The target is a helix-turn-helix protein from Hyphomicrobiales: MVTARQIRAARAWLGWSQQDLADRSKVAKRTIAEFELGNRVPYDRTLRDLKEALEAAGIIFQFDGMSGTGISGPSEQLGRRLIEGTDGN

The starting nanobody, numbered sequentially rather than by an antibody scheme, is: QVQLQESGGGLVQAGGSLRLSCAASERTFSLYAMGWFRQAPGREREFLAQISYTGRYMTYAESVKDRTTISRDNAKNTVYLEMNNLNADDTGIYFCAASLTYSLHQEEYFDYWGQGTQVTVSS

A model of the two together, with the target as the first chain:
Amino acid sequence: MVTARQIRAARAWLGWSQQDLADRSKVAKRTIAEFELGNRVPYDRTLRDLKEALEAAGIIFQFDGMSGTGISGPSEQLGRRLIEGTDGN
Amino acid sequence: QVQLQESGGGLVQAGGSLRLSCAASERTFSLYAMGWFRQAPGREREFLAQISYTGRYMTYAESVKDRTTISRDNAKNTVYLEMNNLNADDTGIYFCAASLTYSLHQEEYFDYWGQGTQVTVSS
């Protein structure tokens, strides 16, 4: 399952605030903030909501077994907003 | 492991519509992003559409996006493909597939595949 470190890295790659992720994932900003601070691990369903919102924006999460090891993001494209091209239908 | 079974294939007239279903045998179906691919005789398998775990996000191949809809019903463990305005180029074997990753639509990222269902478009 995705880690707090991976979520924070993915947001930074996209240039998203915690509020931007909250808006796209429909997860409360407080839940995201508490997770990133290490204060609380959300339920798996909530982690899935965060994961798919970031994947829709082009983030690829990397794992070694159950351990999250990194992320890769969409390539840079001039004259195009990255998140508009991946915001589903 | 996930077993996938497509249905709804067969003979369709040009200009008509295709409505395919894919049933999954796995109660954790909602963990998977689901995709549809097709393969014409003598050609490589091509991506058509993918839908995210919850059904909130969809990705379509550019060539079919104006006439194709993917959807899912997690309560029934089923993913659907609708395609309108069919032509002879749409003839082929249609596969559903499952992946733990939504952002990747190349066939190597899909871990489980159905047997495929033949769709033939007549003029």

However plausible they look, all structures and binding effects here are computed, not measured.

## Design 1

How does p.Leu31Asp compare with the reference, our best design so far, which for now is the starting nanobody? It is predicted to outperform it by far. Leu31, in the binder's CDR1 loop, only grazes target Arg48, whereas the negatively charged aspartate forms a salt bridge with it. That pairing probably drives the gain, though binder Tyr102 also adds a backbone hydrogen bond to target Glu55. This design becomes the reference.

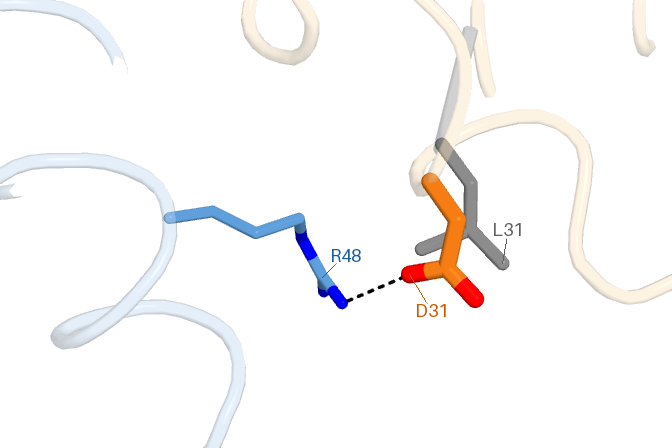
Close-up of p.Leu31Asp with target Arg48, showing the old side chain in gray, the new one in orange and the target in blue. Here and below, any dashes link polar atoms that lie close in one sampled model; the description keeps to bonds found in a majority of the models.

## Design 2

What's the binding verdict on p.Asp31Trp/p.Tyr57His? Unfavorable: much weaker predicted binding. Tryptophan cannot keep the salt bridge to target Arg48. In CDR2, the binder also gives up Tyr57, which hydrogen-bonds to the backbone of target Arg24 and rests against target Glu52, Ala53 and Ala56. No reliable complex emerges, and we cannot divide the blame between the substitutions.

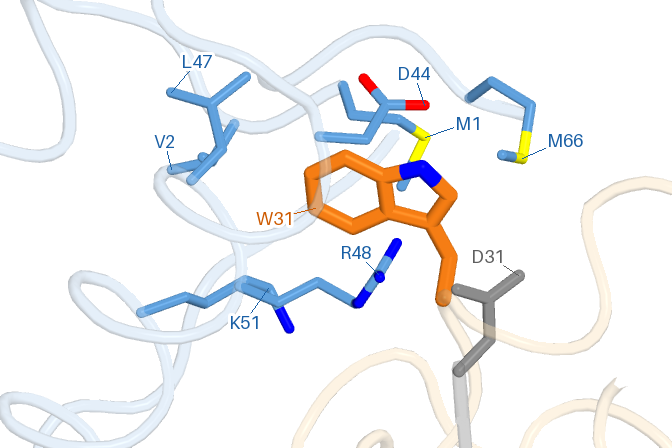
The p.Asp31Trp site, with target residues including Asp44, Leu47, Arg48 and Lys51.

## Design 3

Is p.Tyr53Lys an improvement? No, it is predicted to be a large step backward. Binder Tyr53, in CDR2, lies against target Arg48, Lys51, Glu52 and Glu55, and hydrogen-bonds to Lys51 and Glu55. Lysine might seem suited to the glutamates, but the variant has no convincing placement, which suggests that a flexible chain cannot replace the broad ring and its hydroxyl.

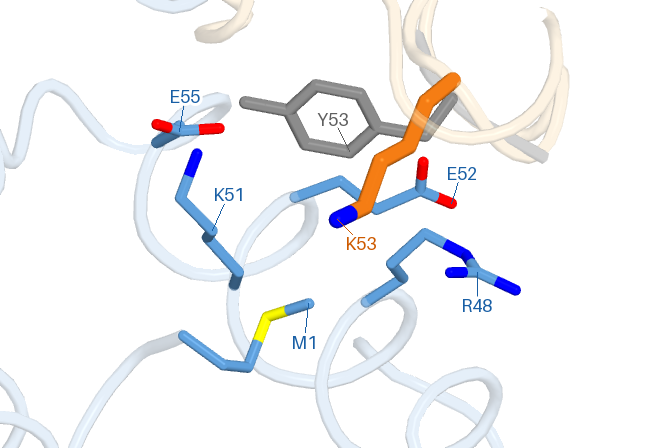
The p.Tyr53Lys variant laid onto the reference pose, with target Arg48, Lys51, Glu52 and Glu55.

## Design 4

How does p.Tyr53Asn/p.Thr59Lys affect the binder? It probably falls far short of the reference. Asparagine can form hydrogen bonds but lacks the reach and surface of binder Tyr53, while binder Thr59, also in CDR2, only brushes target Asn89. The missing ring is the likelier cause, but the substitutions come together and the new contacts are uncertain.

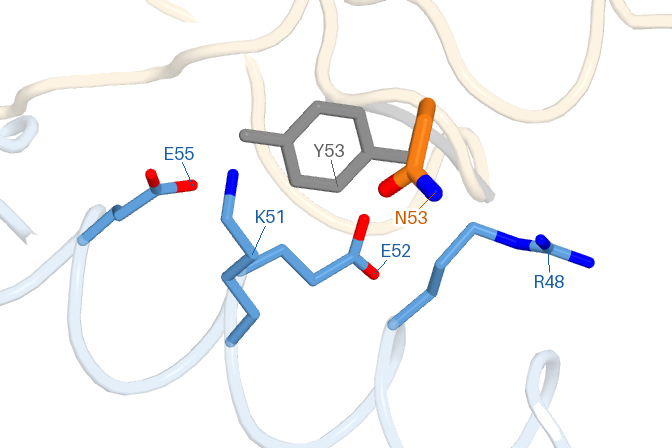
The p.Tyr53Asn site, with target Arg48, Lys51, Glu52 and Glu55.

## Design 5

What's the verdict on p.Tyr57Asn/p.Ser103Lys? Unfavorable: binding is expected to be far weaker. The binder loses the ring that covers target Glu52, Ala53 and Ala56. In CDR3, a long lysine replaces little Ser103, which sits against target Glu55 and hydrogen-bonds to the backbone of target Ile59. Either change could hurt, and there is no dependable structure to consult.

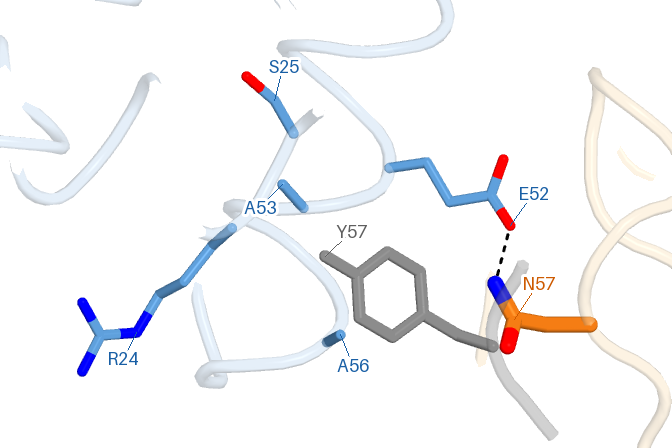
The p.Tyr57Asn site, with target Arg24, Ser25, Glu52, Ala53 and Ala56.

## Design 6

Does p.Tyr53Glu improve on the reference? No, the prediction is a major setback, with no clear binding arrangement. An acid could in principle pair with target Arg48 or Lys51, but target Glu52 and Glu55 are close too. Since both charges fare badly at binder position 53, this mixed patch seems to prefer a neutral ring lying across its side chains.

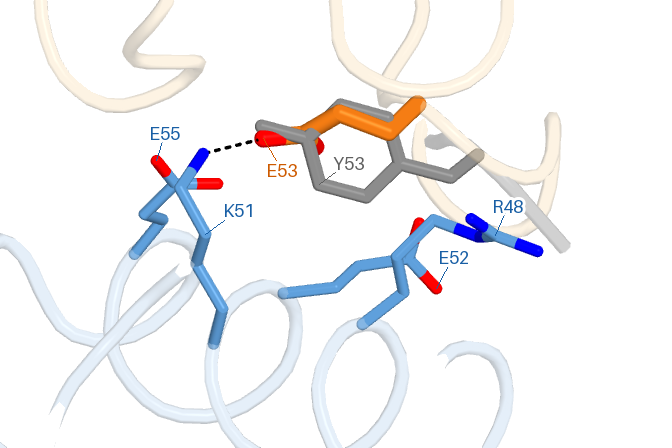
The p.Tyr53Glu site, with target Arg48, Lys51, Glu52 and Glu55.

## Design 7

How does p.Thr54Ser/p.Asp111Glu measure up? It probably outperforms the reference. In CDR2, Ser54 keeps threonine's backbone and side-chain hydrogen bonds to target Glu52, while shedding a methyl group and the packing against that residue. Binder Ser30 gains a backbone hydrogen bond to target Arg48, and CDR3 position 111 makes no lasting contact before or after. Neither substitution can be credited alone, and both enter the new reference.

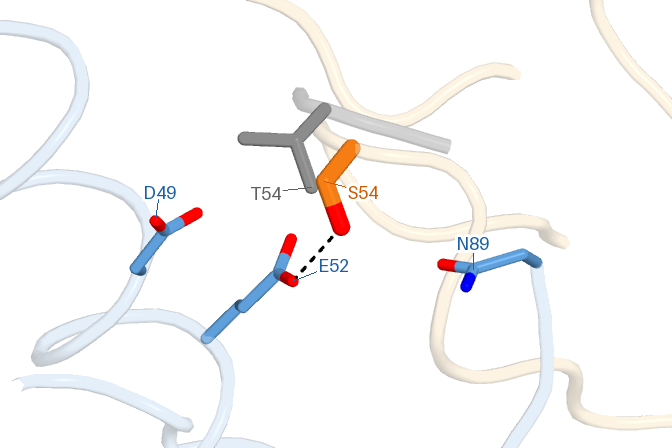
The p.Thr54Ser site, with target Asp49, Glu52 and Asn89.

## Design 8

What does p.Ser54Leu mean for binding? It is unfavorable, with much weaker binding predicted. Leucine has no hydroxyl to offer target Glu52 and puts a bulky nonpolar group beside a charge. That is a plausible cause, although the variant cannot be placed reliably enough to check.

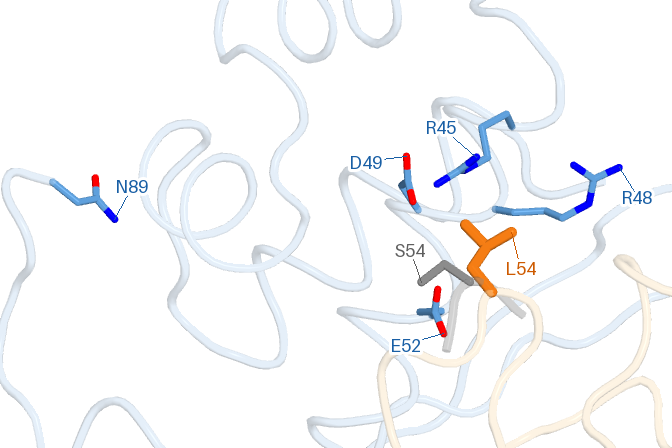
The p.Ser54Leu site, with target Arg45, Arg48, Asp49 and Glu52.

## Design 9

Is p.Gly55Met a step forward? No, it is computed to be a long step back. Binder Gly55 has no persistent target contact and the variant has no trustworthy pose, so contacts do not explain this. Glycine permits backbone angles that other residues resist, and CDR2 may need that freedom, or may lack room for a side chain.

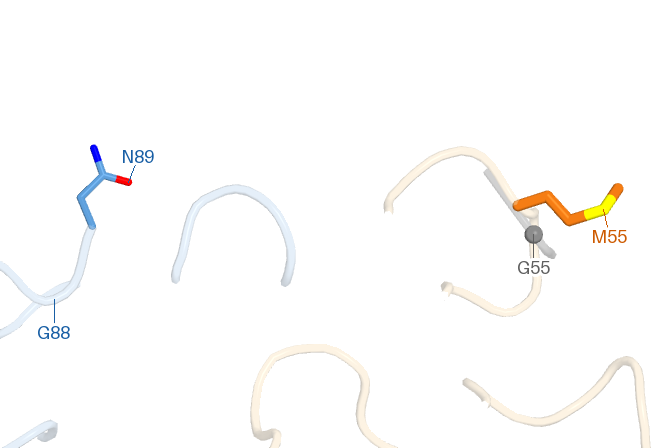
The p.Gly55Met site, with target Gly88 and Asn89.

## Design 10

How does p.Thr59Tyr affect the binder? It probably matches the reference. Binder Thr59 has no stable contact in the reference, and the larger tyrosine merely skims target Gly88. A ring apparently adds little without a surface to settle on, and the substitution is not kept.

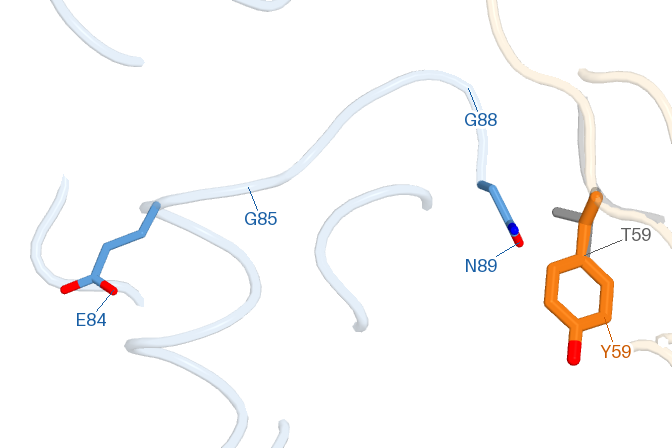
The p.Thr59Tyr site, with target Glu84, Gly85, Gly88 and Asn89.

## Design 11

What's the binding verdict on p.Thr59Ala? Indifferent: no real change is predicted. Alanine engages the target no more than threonine does. With larger and smaller side chains both tolerated, binder position 59 looks peripheral, and the reference stands.

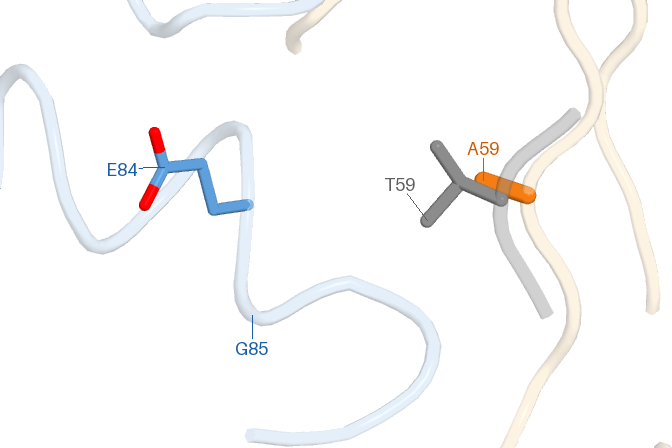
The p.Thr59Ala site, with target Glu84 and Gly85.

## Design 12

Is p.Ser30Asp an improvement? No, it is predicted to be on par. Ser30, in CDR1, hydrogen-bonds to target Arg48 through both backbone and side chain. Aspartate keeps only the backbone bond and forms no salt bridge, so simply putting an acid near an arginine seems insufficient. Serine stays.

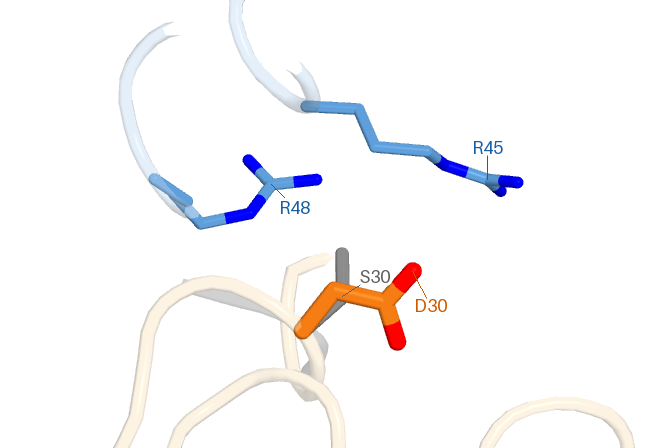
The p.Ser30Asp site, with target Arg45 and Arg48.

## Design 13

How does p.Met58Leu/p.His105Arg compare? It probably underperforms the reference. CDR2 position 58 loses its faint contact with target Gly85 and Thr86, and CDR3 position 105 has no regular partner either way. Elsewhere, binder Thr101 loses a hydrogen bond to target Glu55, while binder Ser103 gains one to that residue's backbone. This exchange does not clearly explain the decline or implicate either substitution.

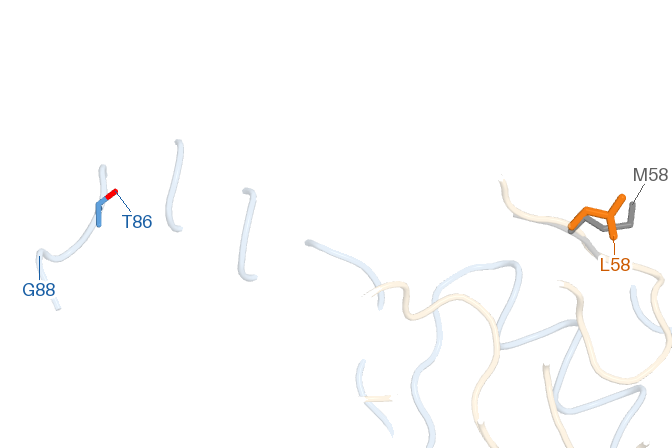
The p.Met58Leu site, with target Thr86 and Gly88.

## Design 14

What's the verdict on p.Tyr53Lys now that the binder carries Ser54 and Glu111? Unfavorable: modelled binding is again far weaker. In the reference, Tyr53 still spans target Arg48, Lys51, Glu52 and Glu55, and with lysine no credible complex appears. Changing its neighbor has apparently made the tyrosine no easier to replace.

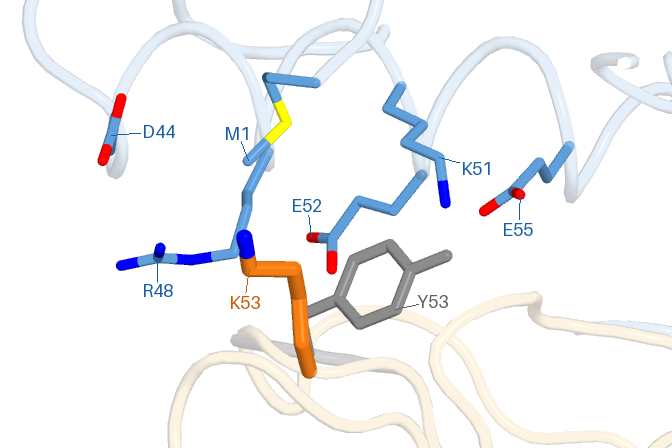
The p.Tyr53Lys variant laid onto the reference pose, with target Asp44, Arg48, Lys51, Glu52 and Glu55.

## Design 15

Does p.Ser54Leu/p.Met58Gln improve on the reference? No, it is expected to be much worse. Binder Leu54 presses against target Arg45, Arg48, Asp49 and Glu52, keeping the backbone hydrogen bond to Glu52 but losing the side-chain one. Binder Tyr53 no longer leans on target Arg48, and Gln58 lacks methionine's light contacts. Leucine alone already does badly, which suggests that extra nonpolar contact is a poor trade in this charged patch.

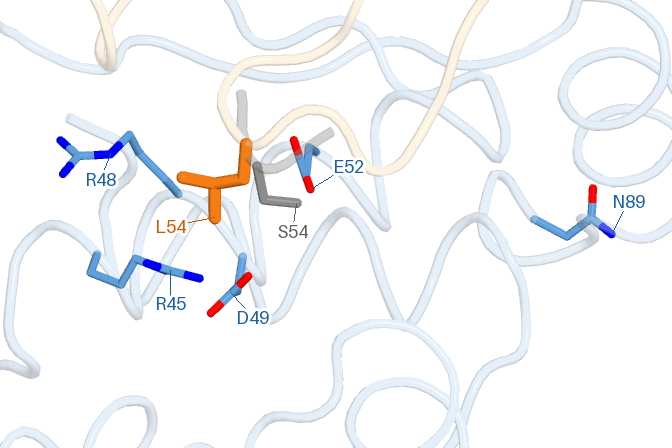
The p.Ser54Leu site, with target Arg45, Arg48, Asp49, Glu52 and Asn89.

## Design 16

How does the binder fare with p.Tyr53Asn/p.Thr101Pro? It probably underperforms the reference by a wide margin. Both replaced residues hydrogen-bond to target Glu55, one from CDR2 and one from CDR3. The tyrosine's ring goes too, and proline may distort its loop. The resulting pose is uncertain, and proline's own effect cannot be separated.

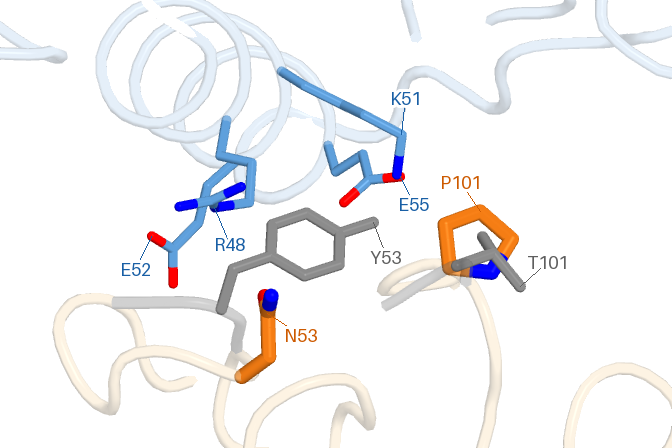
The p.Tyr53Asn/p.Thr101Pro sites, with target Arg48, Lys51, Glu52 and Glu55.

## Design 17

What's the binding verdict on p.His105Gly? Favorable: stronger binding is predicted. Neither residue at this CDR3 position holds on to the target, but the pose shifts. Binder Leu104 now meets target Ala56, and binder Tyr109 settles against target Ile60. In exchange, the binder loses the Ser30 backbone bond to target Arg48, along with the Thr101 hydrogen bond and Ser103 packing at target Glu55. Glycine may free the loop to make better hydrophobic contacts. This design becomes the reference.

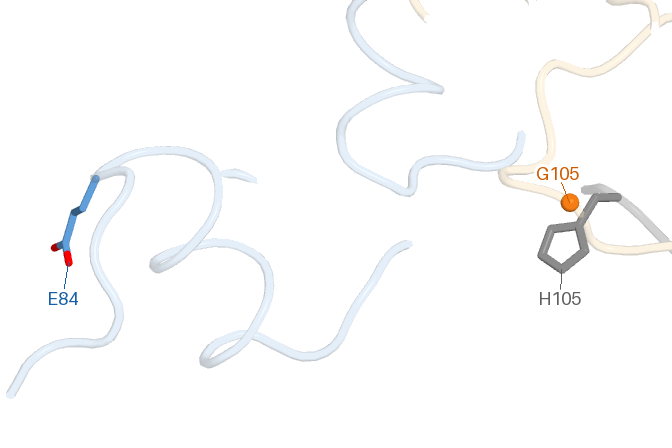
The p.His105Gly site, with target Glu84.

## Design 18

Is p.Ser54Ile/p.Thr101Tyr an improvement? No, a steep decline is predicted. Isoleucine removes the hydroxyl that bonds to target Glu52, while tyrosine adds bulk where binder Thr101 lightly touches target Lys51, Glu55 and Ile60. The leucine results make position 54 a suspect, but without a reliable structure or separate variants, both substitutions remain candidates.

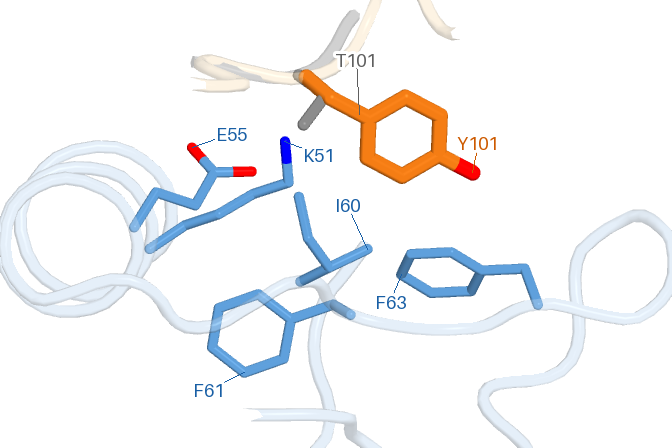
The p.Thr101Tyr site, with target Lys51, Glu55, Ile60, Phe61 and Phe63.

## Design 19

How does p.Tyr102Lys affect the binder? It probably trails the reference by far. Tyr102, in CDR3, lies over target Glu55 and Ala56 and makes a backbone hydrogen bond to Glu55. Lysine could in principle keep that bond and pair with the acid, yet no well-defined complex results. The ring's packing is probably what is missed.

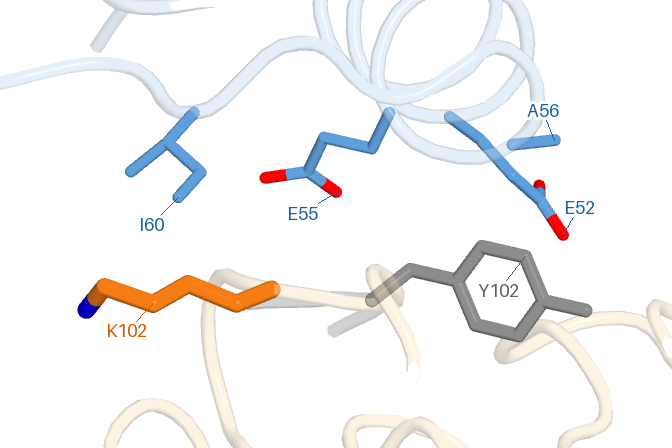
The p.Tyr102Lys site, with target Glu52, Glu55, Ala56 and Ile60.

## What this target wants

The best design overall carries p.Leu31Asp/p.Thr54Ser/p.His105Gly/p.Asp111Glu and is predicted to bind far better than the start. Its sequence is: QVQLQESGGGLVQAGGSLRLSCAASERTFSDYAMGWFRQAPGREREFLAQISYSGRYMTYAESVKDRTTISRDNAKNTVYLEMNNLNADDTGIYFCAASLTYSLGQEEYFEYWGQGTQVTVSS

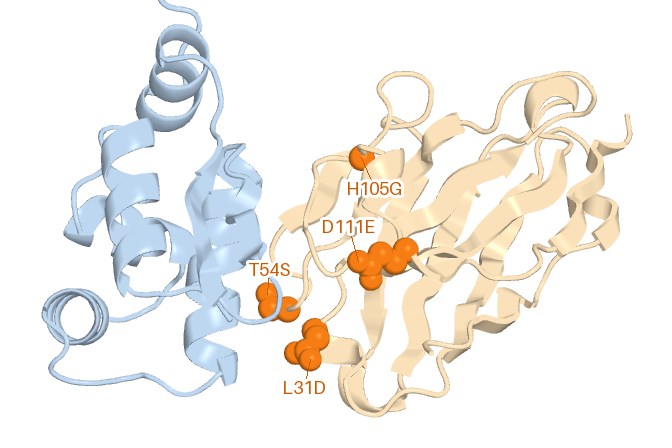
The whole final complex, with the target in pale blue, the binder in pale orange and side chains that differ from the start as orange spheres.

The predictions favor a binder that covers the target's helical stretch from Arg48 to Ala56 with aromatic rings and a few well-placed polar groups. On the binder, that means aspartate at 31 to pair with target Arg48, small hydroxyl-bearing residues at 52 and 54 to hydrogen-bond with target Glu52, and tyrosines at 53, 57 and 102. The case for Tyr57 rests on paired substitutions, and that for Ser52 on contacts alone.

They also favor glycine at binder positions 55 and 105, perhaps for loop shape, with binder Leu104 and Tyr109 reaching target Ala56 and Ile60. Binder positions 30 and 59 tolerate the single substitutions tried, without benefit. The changes to avoid, by these predictions, are trading the ring at 53 or 102 for a charge, putting a bulky hydrophobic residue at 54, and adding a large side chain at 55.